A methionine on a β-strand sits at the centre of this site on a bacterial gamma-glutamylcyclotransferase, the target of a 63-residue minibinder. Every structure and every effect on binding described here was predicted by computation, and none was measured.

Target sequence: MQARSRVIMRVLYFAYGSNMSSERLRSRISFMQIISRALLKDWKVVFNKRSNDGSGKANLVESPGAVTWGVLYEIDVQDLDTLDKIEAGYEHTTVRIWTPDGNVVEAVTYISENLTDDPRAYKWYKELILSGARENNLPQDYIAYLEELPVKPNSDSETAG

Starting binder: MKLKYKKGIVTYENENGIEFKFHVKVKDDVYYLYPLSTTDLSKLTEEDMEDIKRAVREWAASR

Modelled complex:
């Protein structure tokens, strides 16, 4: 009689938008563990991804010399299908991420080419991003950058990308 | 179904000849697979994931 071994497939996921809120991410997927805050070089966060709710959502644009801070998570590989559905209008890709201890790792993140002409988030969405940034102790100058990103008045919808 | 293990890395080749490579870490008789950077996750189907898990379990039982 052989003992049955469990096999689990894991992947690293870099969140730079509303999923920086660990409570939000935990409600959306089956497994997650916070690894650390992390840095993506030469990419800049903007609110230019088109959303069905009429707002702009967080996205990355290549910008030499810029940085994007975010949260590095460990997730189940099978949750990538779940994240793909949640992140409709984005495509997942692999990026190189710097951790605070100086290590470089590869992680999945979401980038979209579905852009809006009005790159302003709703205030509630930006507040959620700021909450996640503060939860994870992202650098204060980066939080200040996020605070200055343009917003539009809240709507009845709380749908987020 | 072709599975190879060498120096902490499992390589699985599916029916279409696509290779998936994972670092293997074992803790409390649980096998954790982490894809190498060369593993194209966009080509990893749900069927592939189940086949890989089955192959690793069979390999682990035969050790």
């Amino acid at each position: 009689m052989q003992a049955r071994s469990r096999v689990i497939m894991r992947v690293l996921y870099f969140a730079y938008g509303s999923n920086m809120s660990s409570e939000r991410l935990r409600s959306r997927i089956s497994f997650m563990q916070i690894i650390s805050r992390a840095l993506l070089k030469d990419w800049k966060v903007v609110f230019n991804k088109r959303s069905n709710d009429g707002s702009g959502k967080a996205n990355l644009v290549e910008s030499p010399g810029a940085v994007t801070w975010g949260v590095l998570y460990e997730i189940d590989v099978q949750d990538l299908d779940t994240l793909d559905k949640i992140e409709a209008g984005y495509e997942h890709t692999t990026v190189r991420i710097w951790t605070p201890d100086g290590n470089v790792v590869e992680a999945v993140t979401y980038i979209s080419e579905n852009l809006t002409d009005d790159p302003r988030a709703y205030k509630w969405y930006k507040e959620l991003i700021l909450s996640g940034a503060r939860e994870n102790n992202l650098p204060q100058d980066y939080i200040a950058y996020l605070e200055e990103l343009p917003v539009k008045p809240n709507s009845d919808s709380e749908t987020a990308g | 179904m072709k599975l190879k293990y060498k120096k902490g890395i499992v390589t699985y080749e599916n029916e279409n000849g696509i290779e998936f490579k994972f670092h293997v870490k074992v803790k409390d008789d649980v096998y954790y697979l982490y894809p190498l950077s060369t593993t194209d996750l966009s080509k990893l189907t749900e069927e592939d994931m189940e086949d890989i898990k089955r192959a690793v379990r069979e390999w682990a039982a035969s050790r």

In the starting model, the binder's fourth strand paired with the target's strand, Y31 and L33 making backbone hydrogen bonds to target R6, I8 and R10. Binder F22, L33, M49 and K53 surrounded the target's methionine, M9. Each variant was made from, and compared with, the best design so far, called the parent.

The first variant was P35→G/L44→F/E50→G. P35, on the pairing strand, had rested against target V11, loop residue L44 had grazed target M9 and V77, and E50, in the second helix, had hydrogen-bonded to target Q78. With these substitutions, the binder was expected to bind far less tightly. F44 met V77, but neither glycine kept the old contact, and binder Y34 lost target E74. Two flexible glycines may have loosened the scaffold.

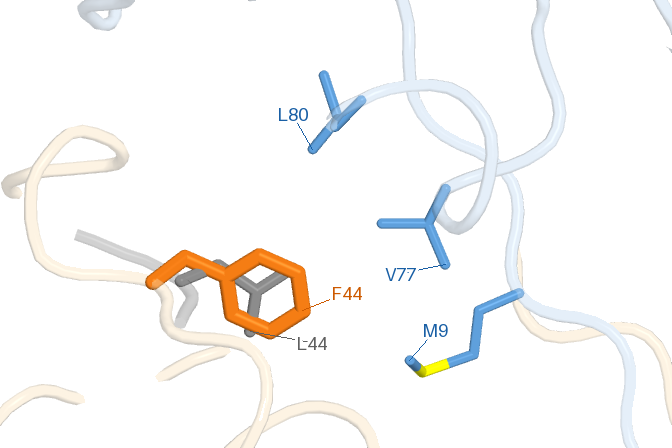
L44→F near target M9, V77 and L80, with the old binder laid onto the new pose, the old side chain gray, the new one orange and target residues blue. The close-ups each come from a single predicted structure, whose polar contacts are dashed; a bond that most other predictions lack is treated as absent in the text.

P35→W/S37→N/K53→H changed the same proline, a loop serine lying against target E106, and a second-helix lysine touching target V7, M9 and Q78. The variant showed reduced predicted binding. W35 and H53 hydrogen-bonded to the target backbone at R10 and V7, but the Q78 bond vanished and N37 scarcely reached E106, apparently a poor exchange.

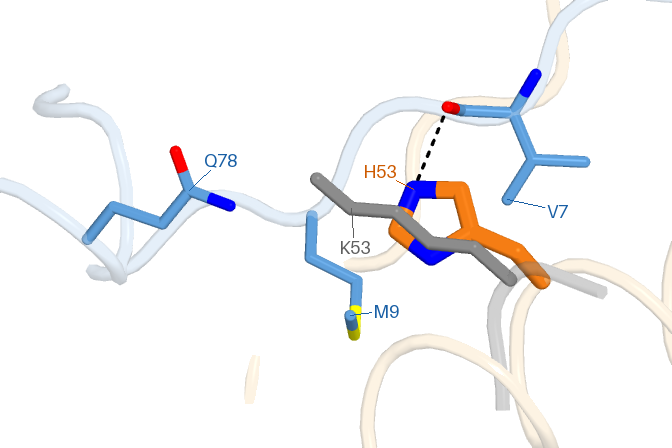
K53→H with target V7, M9 and Q78.

L33→F/Y34→H altered the pairing strand, where L33 had nestled against target V7 and M9, and Y34 had touched target R10 and hydrogen-bonded to E74. The predicted consequence was greatly weakened binding. The binder could not be placed reliably, so no contacts explain the loss.

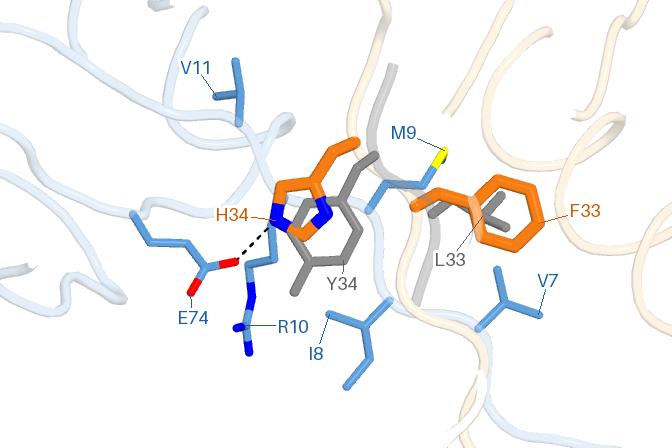
L33→F/Y34→H with target V7 to V11 and E74.

In F22→S/L44→M/A61→R, the third-strand phenylalanine had covered target M9, L44 had made only glancing contact, and A61, late in the second helix, had made none that lasted. The binder was expected to bind about as tightly as the parent. S22 and M44 stayed clear of the target, while R61 bonded to the backbone of target A3. Binder F20 moved onto M9, perhaps standing in for the missing ring.

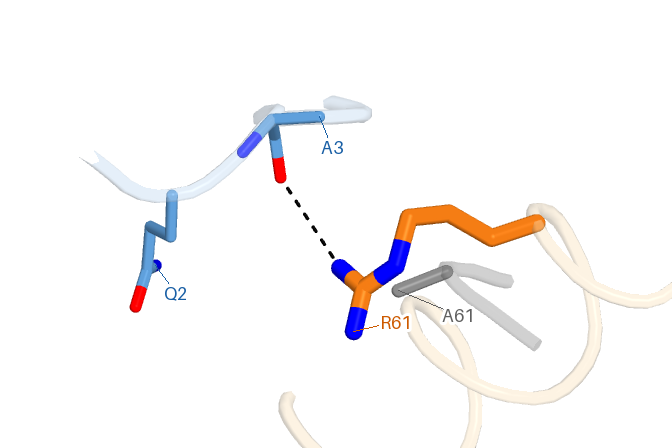
A61→R with target Q2 and A3.

Y32→F/R57→K replaced a pairing-strand tyrosine lying across target I8 and R10 and a second-helix arginine beside target S5. The variant showed essentially unchanged binding in the model. F32 kept both contacts and K57 lay against target V7, suggesting that the tyrosine's hydroxyl was dispensable.

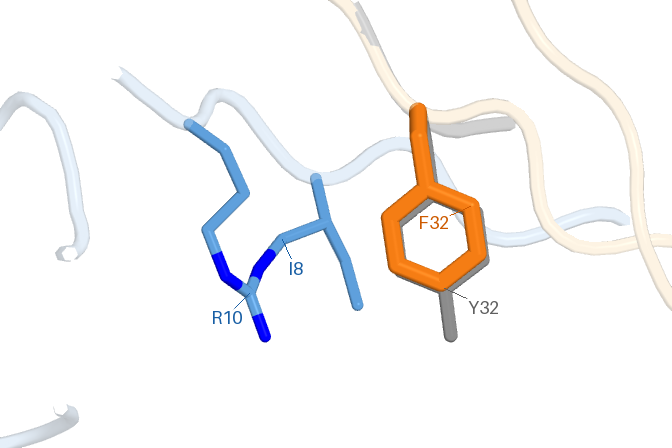
Y32→F with target I8 and R10.

V30→D/Y32→T changed two pairing-strand residues that shared target I8, the valine also touching target R6. The computed consequence was weakened binding. D30 formed a salt bridge with R6 and T32 kept target R10, but neither covered I8. The charge pair probably could not repay the lost nonpolar packing.

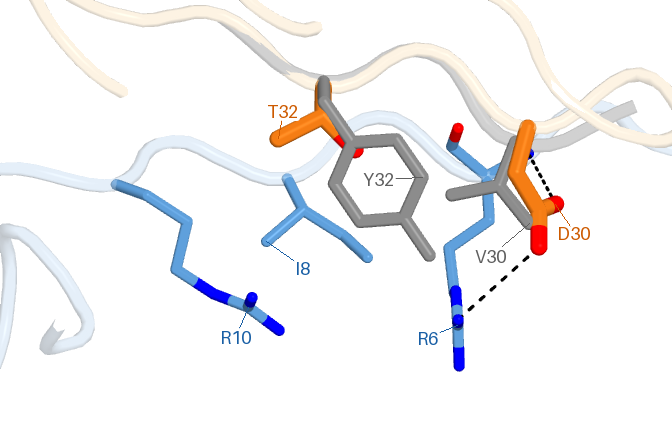
V30→D/Y32→T with target R6, I8 and R10.

Next came D29→K/Y31→D/P35→E. Loop residue D29 had brushed target S5 and R6, Y31 had leaned on target S5 and V7, and P35 on target V11. With these three charged replacements, the binder was expected to bind much less tightly. No dependable pose emerged, although aspartate's poor fit to β-strands is one possible cause.

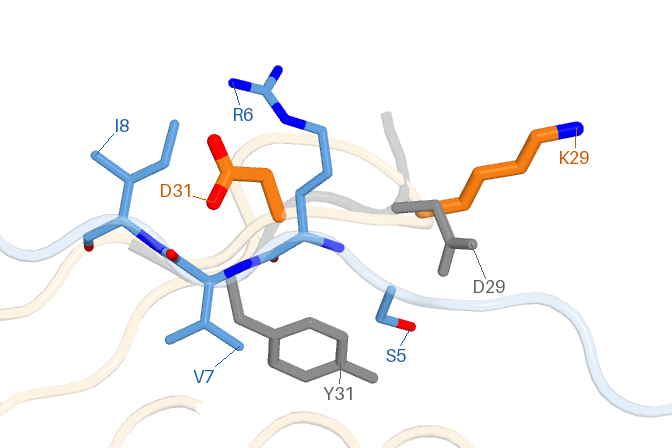
D29→K/Y31→D with target S5 to I8, the variant laid onto the parent's pose.

F22→E/Y34→Q replaced the ring over target M9 and the ring against target R10 and E74. The variant showed sharply reduced predicted binding. Both new side chains only skimmed the target, and binder M49 and K53 also lost M9. Since serine had been tolerated at 22, the likelier causes were a charge beside the methionine or the loss of Y34.

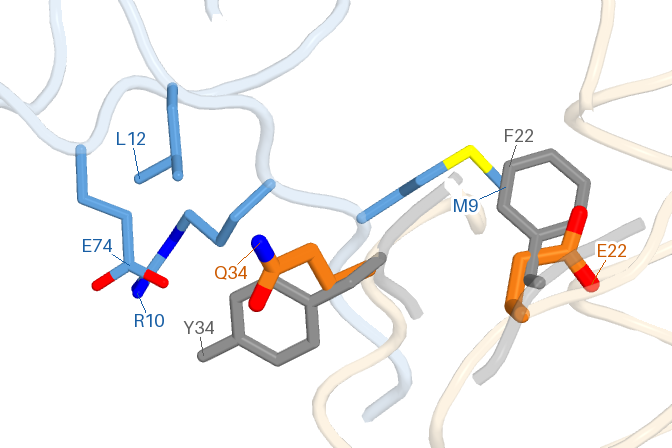
F22→E/Y34→Q with target M9, R10, L12 and E74.

T38→V/T39→E/M49→R changed two first-helix threonines without stable contacts and a second-helix methionine touching target M9, V77 and Q78. The predicted consequence was strengthened binding, and this variant replaced the starting design as parent. V38 settled among target V11, T94 and E106, and E39 reached T94. R49 kept M9 and V77 while forming a salt bridge with target D81. Arginine's nonpolar stem and charged tip plausibly suited a greasy patch bordered by an acid, though the credit cannot be divided.

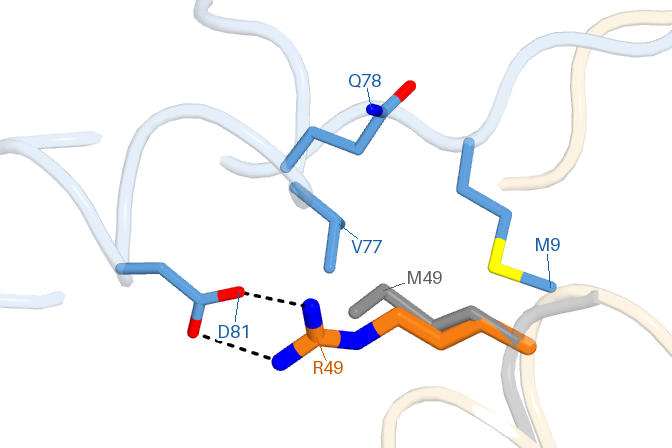
M49→R with target M9, V77, Q78 and D81.

Y34→W/P35→W enlarged the tyrosine against target R10 and E74 and the proline, which now only grazed R10. With both tryptophans, the binder was expected to bind far less tightly. W34 preserved the tyrosine's contacts and W35 added a backbone bond to R10, but binder V38 lost target V11 and E106, and E39 lost T94. The bulk may have displaced the first helix.

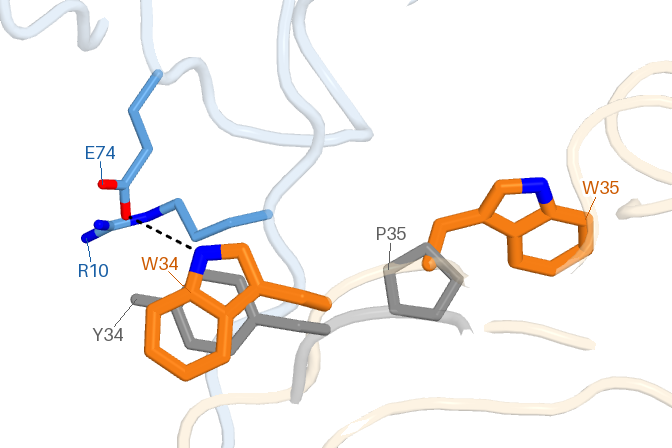
Y34→W/P35→W with target R10 and E74.

Y32→H/R49→L changed the ring over target I8 and R10 and the arginine paired with target D81. The variant showed greatly reduced binding in the prediction. H32 hydrogen-bonded to R10 but left I8, and L49 touched target M9, V77 and Q78 without a salt bridge. Either loss could have mattered.

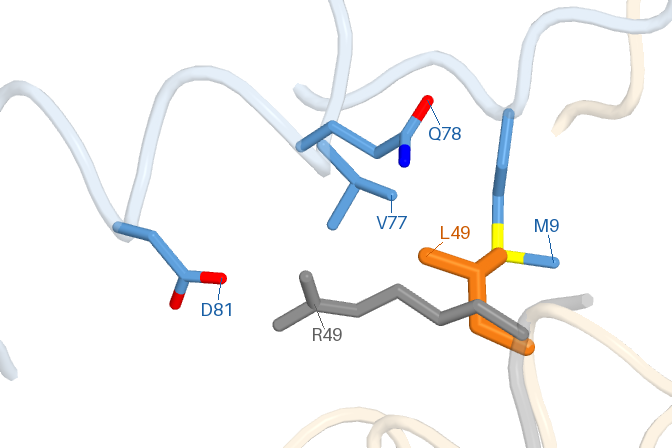
R49→L with target M9, V77, Q78 and D81.

Y32→N/V38→S/K53→R replaced that ring again, along with the valine against target V11, T94 and E106 and the lysine over target V7 and M9. The modelled consequence was severely weakened binding. N32 and S38 hydrogen-bonded to target R10 and E106, and R53 kept the lysine's contacts, yet N32 missed target I8 and S38 missed V11. Polar bonds again seemed a poor replacement for nonpolar packing.

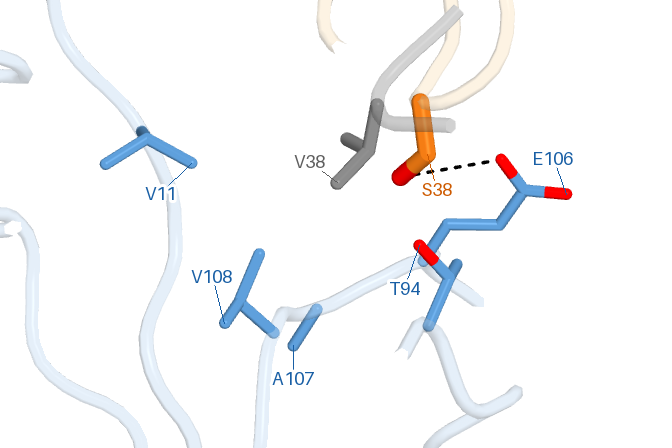
V38→S with target V11, T94, E106, A107 and V108.

S42→L/E46→K changed one residue in each helix, neither in lasting contact with the target. With this pair, the binder was expected to bind more tightly, and it became the parent. L42 lay against target H92 and V108, and K46 against target D81, although binder E39 slipped off T94. A wider nonpolar footprint and a positive charge beside the aspartate may both have helped.

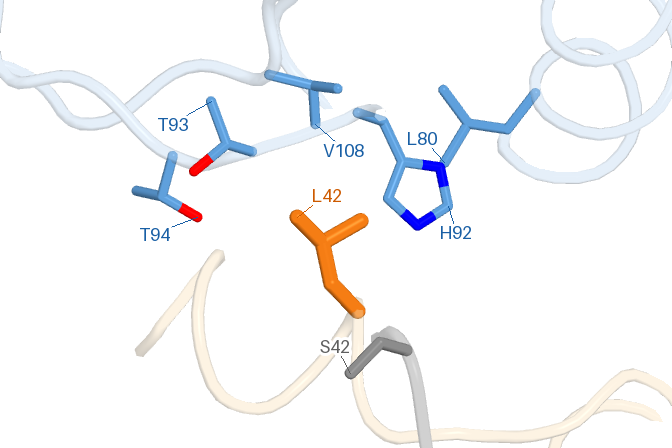
S42→L with target L80, H92, T93, T94 and V108.

In Y32→F/S37→Y/I52→W, the tyrosine had covered target I8 and R10, the serine had skimmed target E106, and the second-helix isoleucine had touched target M9. The variant showed much poorer predicted binding. All three replacements kept those contacts, but binder F22 lost M9. As F32 had been tolerated earlier, crowding by W52 was a reasonable suspect, though Y37 could not be excluded.

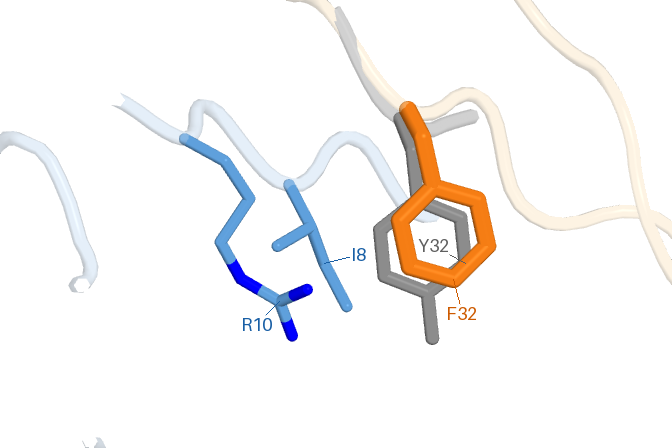
Y32→F beside target I8 and R10.

Y31→W/L33→Y/E39→Q changed both strand residues flanking target V7, plus a glutamate loosely near target T94 and E106. The predicted consequence was a large weakening of binding. The backbone pairing survived, and Y33 still touched V7 and M9, but W31 lost target S5 and V7, binder R49 left M9 and V77, and binder K53 left V7. The larger rings may have pushed the second helix away.

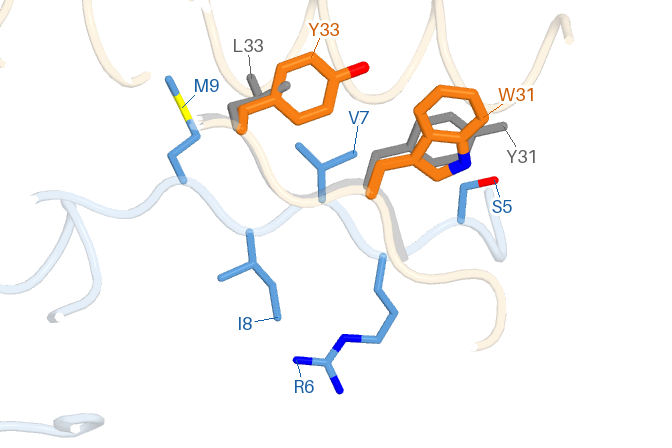
Y31→W/L33→Y with target S5 to M9.

F22→V/R57→Q shortened the side chains against target M9 and against target S5 and V7, respectively. The binder was expected to bind about as tightly, and the parent was retained. Q57 touched V7 and bonded to the backbone of S5. Binder V22 and R49 missed M9, but binder F20 and P35 moved onto it, again suggesting compensation by neighbours.

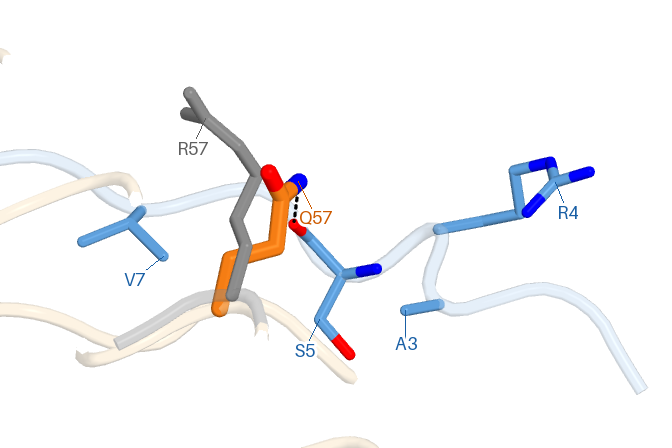
R57→Q with target A3, R4, S5 and V7.

L33→Q/A60→V replaced the leucine against target V7 and M9 and a second-helix alanine just reaching target S5. The variant showed reduced computed binding. Q33 kept the backbone bonds and M9 but lost V7, while V60 added little. Binder F22, R49 and K53 all left M9, though F20 moved in, so a polar residue probably unsettled this cluster.

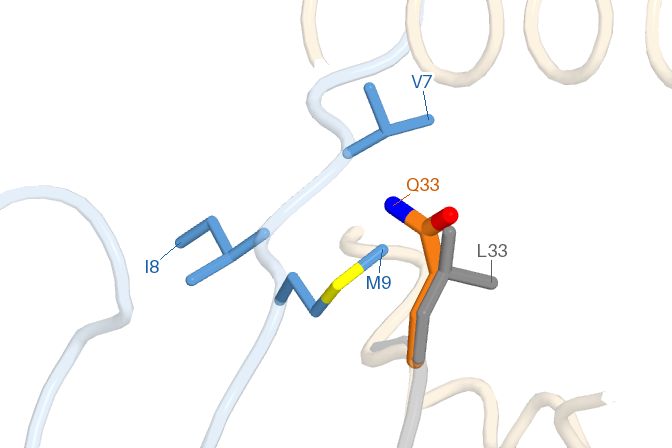
L33→Q with target V7, I8 and M9.

L42→S/K53→R changed the leucine on target H92 and V108 and the lysine on target V7 and M9. The predicted consequence was weakened binding. S42 merely brushed H92, and R53 kept only V7. This fitted a useful role for L42, although the arginine may have shared the blame.

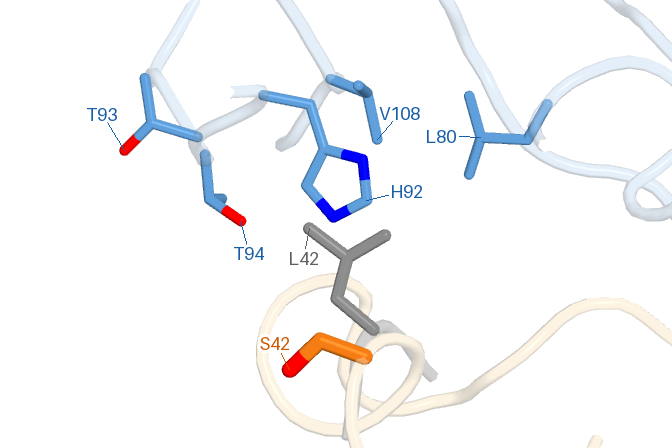
L42→S with target L80, H92, T93, T94 and V108.

The best design overall carried T38→V/T39→E/S42→L/E46→K/M49→R. It was predicted to bind far better than the starting binder, with a confidently modelled interface.

Final binder: MKLKYKKGIVTYENENGIEFKFHVKVKDDVYYLYPLSVEDLLKLTKEDREDIKRAVREWAASR

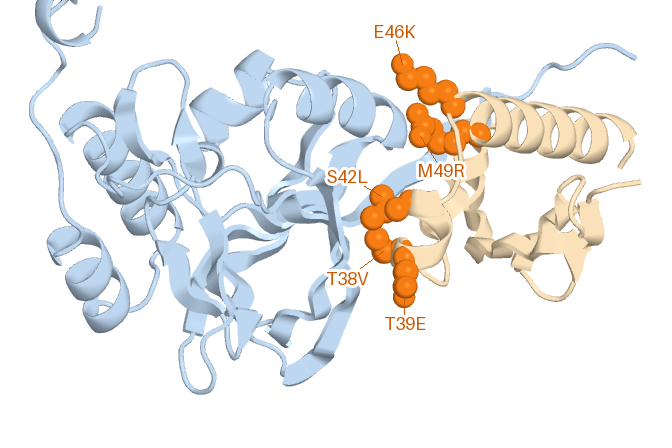
The final complex, with the target pale blue, the binder pale orange and side chains that differ from the start as orange spheres.

The predictions favored a binder that paired a strand with target R6 to R10 and covered the nonpolar side chains on both faces. On one face, binder Y31 and L33 met target V7, and L33 enclosed M9 together with I52 and K53. On the other, binder V30 and a tyrosine or phenylalanine at 32 covered target I8, while Y34 met target R10 and E74. Beyond the strand, the models preferred aliphatic residues at binder 38 and 42, against target V11 and V108, and long positive side chains at 46 and 49, near target D81. Binder 22 tolerated smaller uncharged residues, and 57 accepted lysine or glutamine.

Because substitutions always came in groups, each single-position preference remains an inference. Taken together, the predictions argued against bulkier rings around target V7 and M9, glycines in the binder's strand or helix, acids on the pairing strand or beside M9, and replacing binder P35. Above all, they disfavored giving up nonpolar packing to gain a hydrogen bond or salt bridge.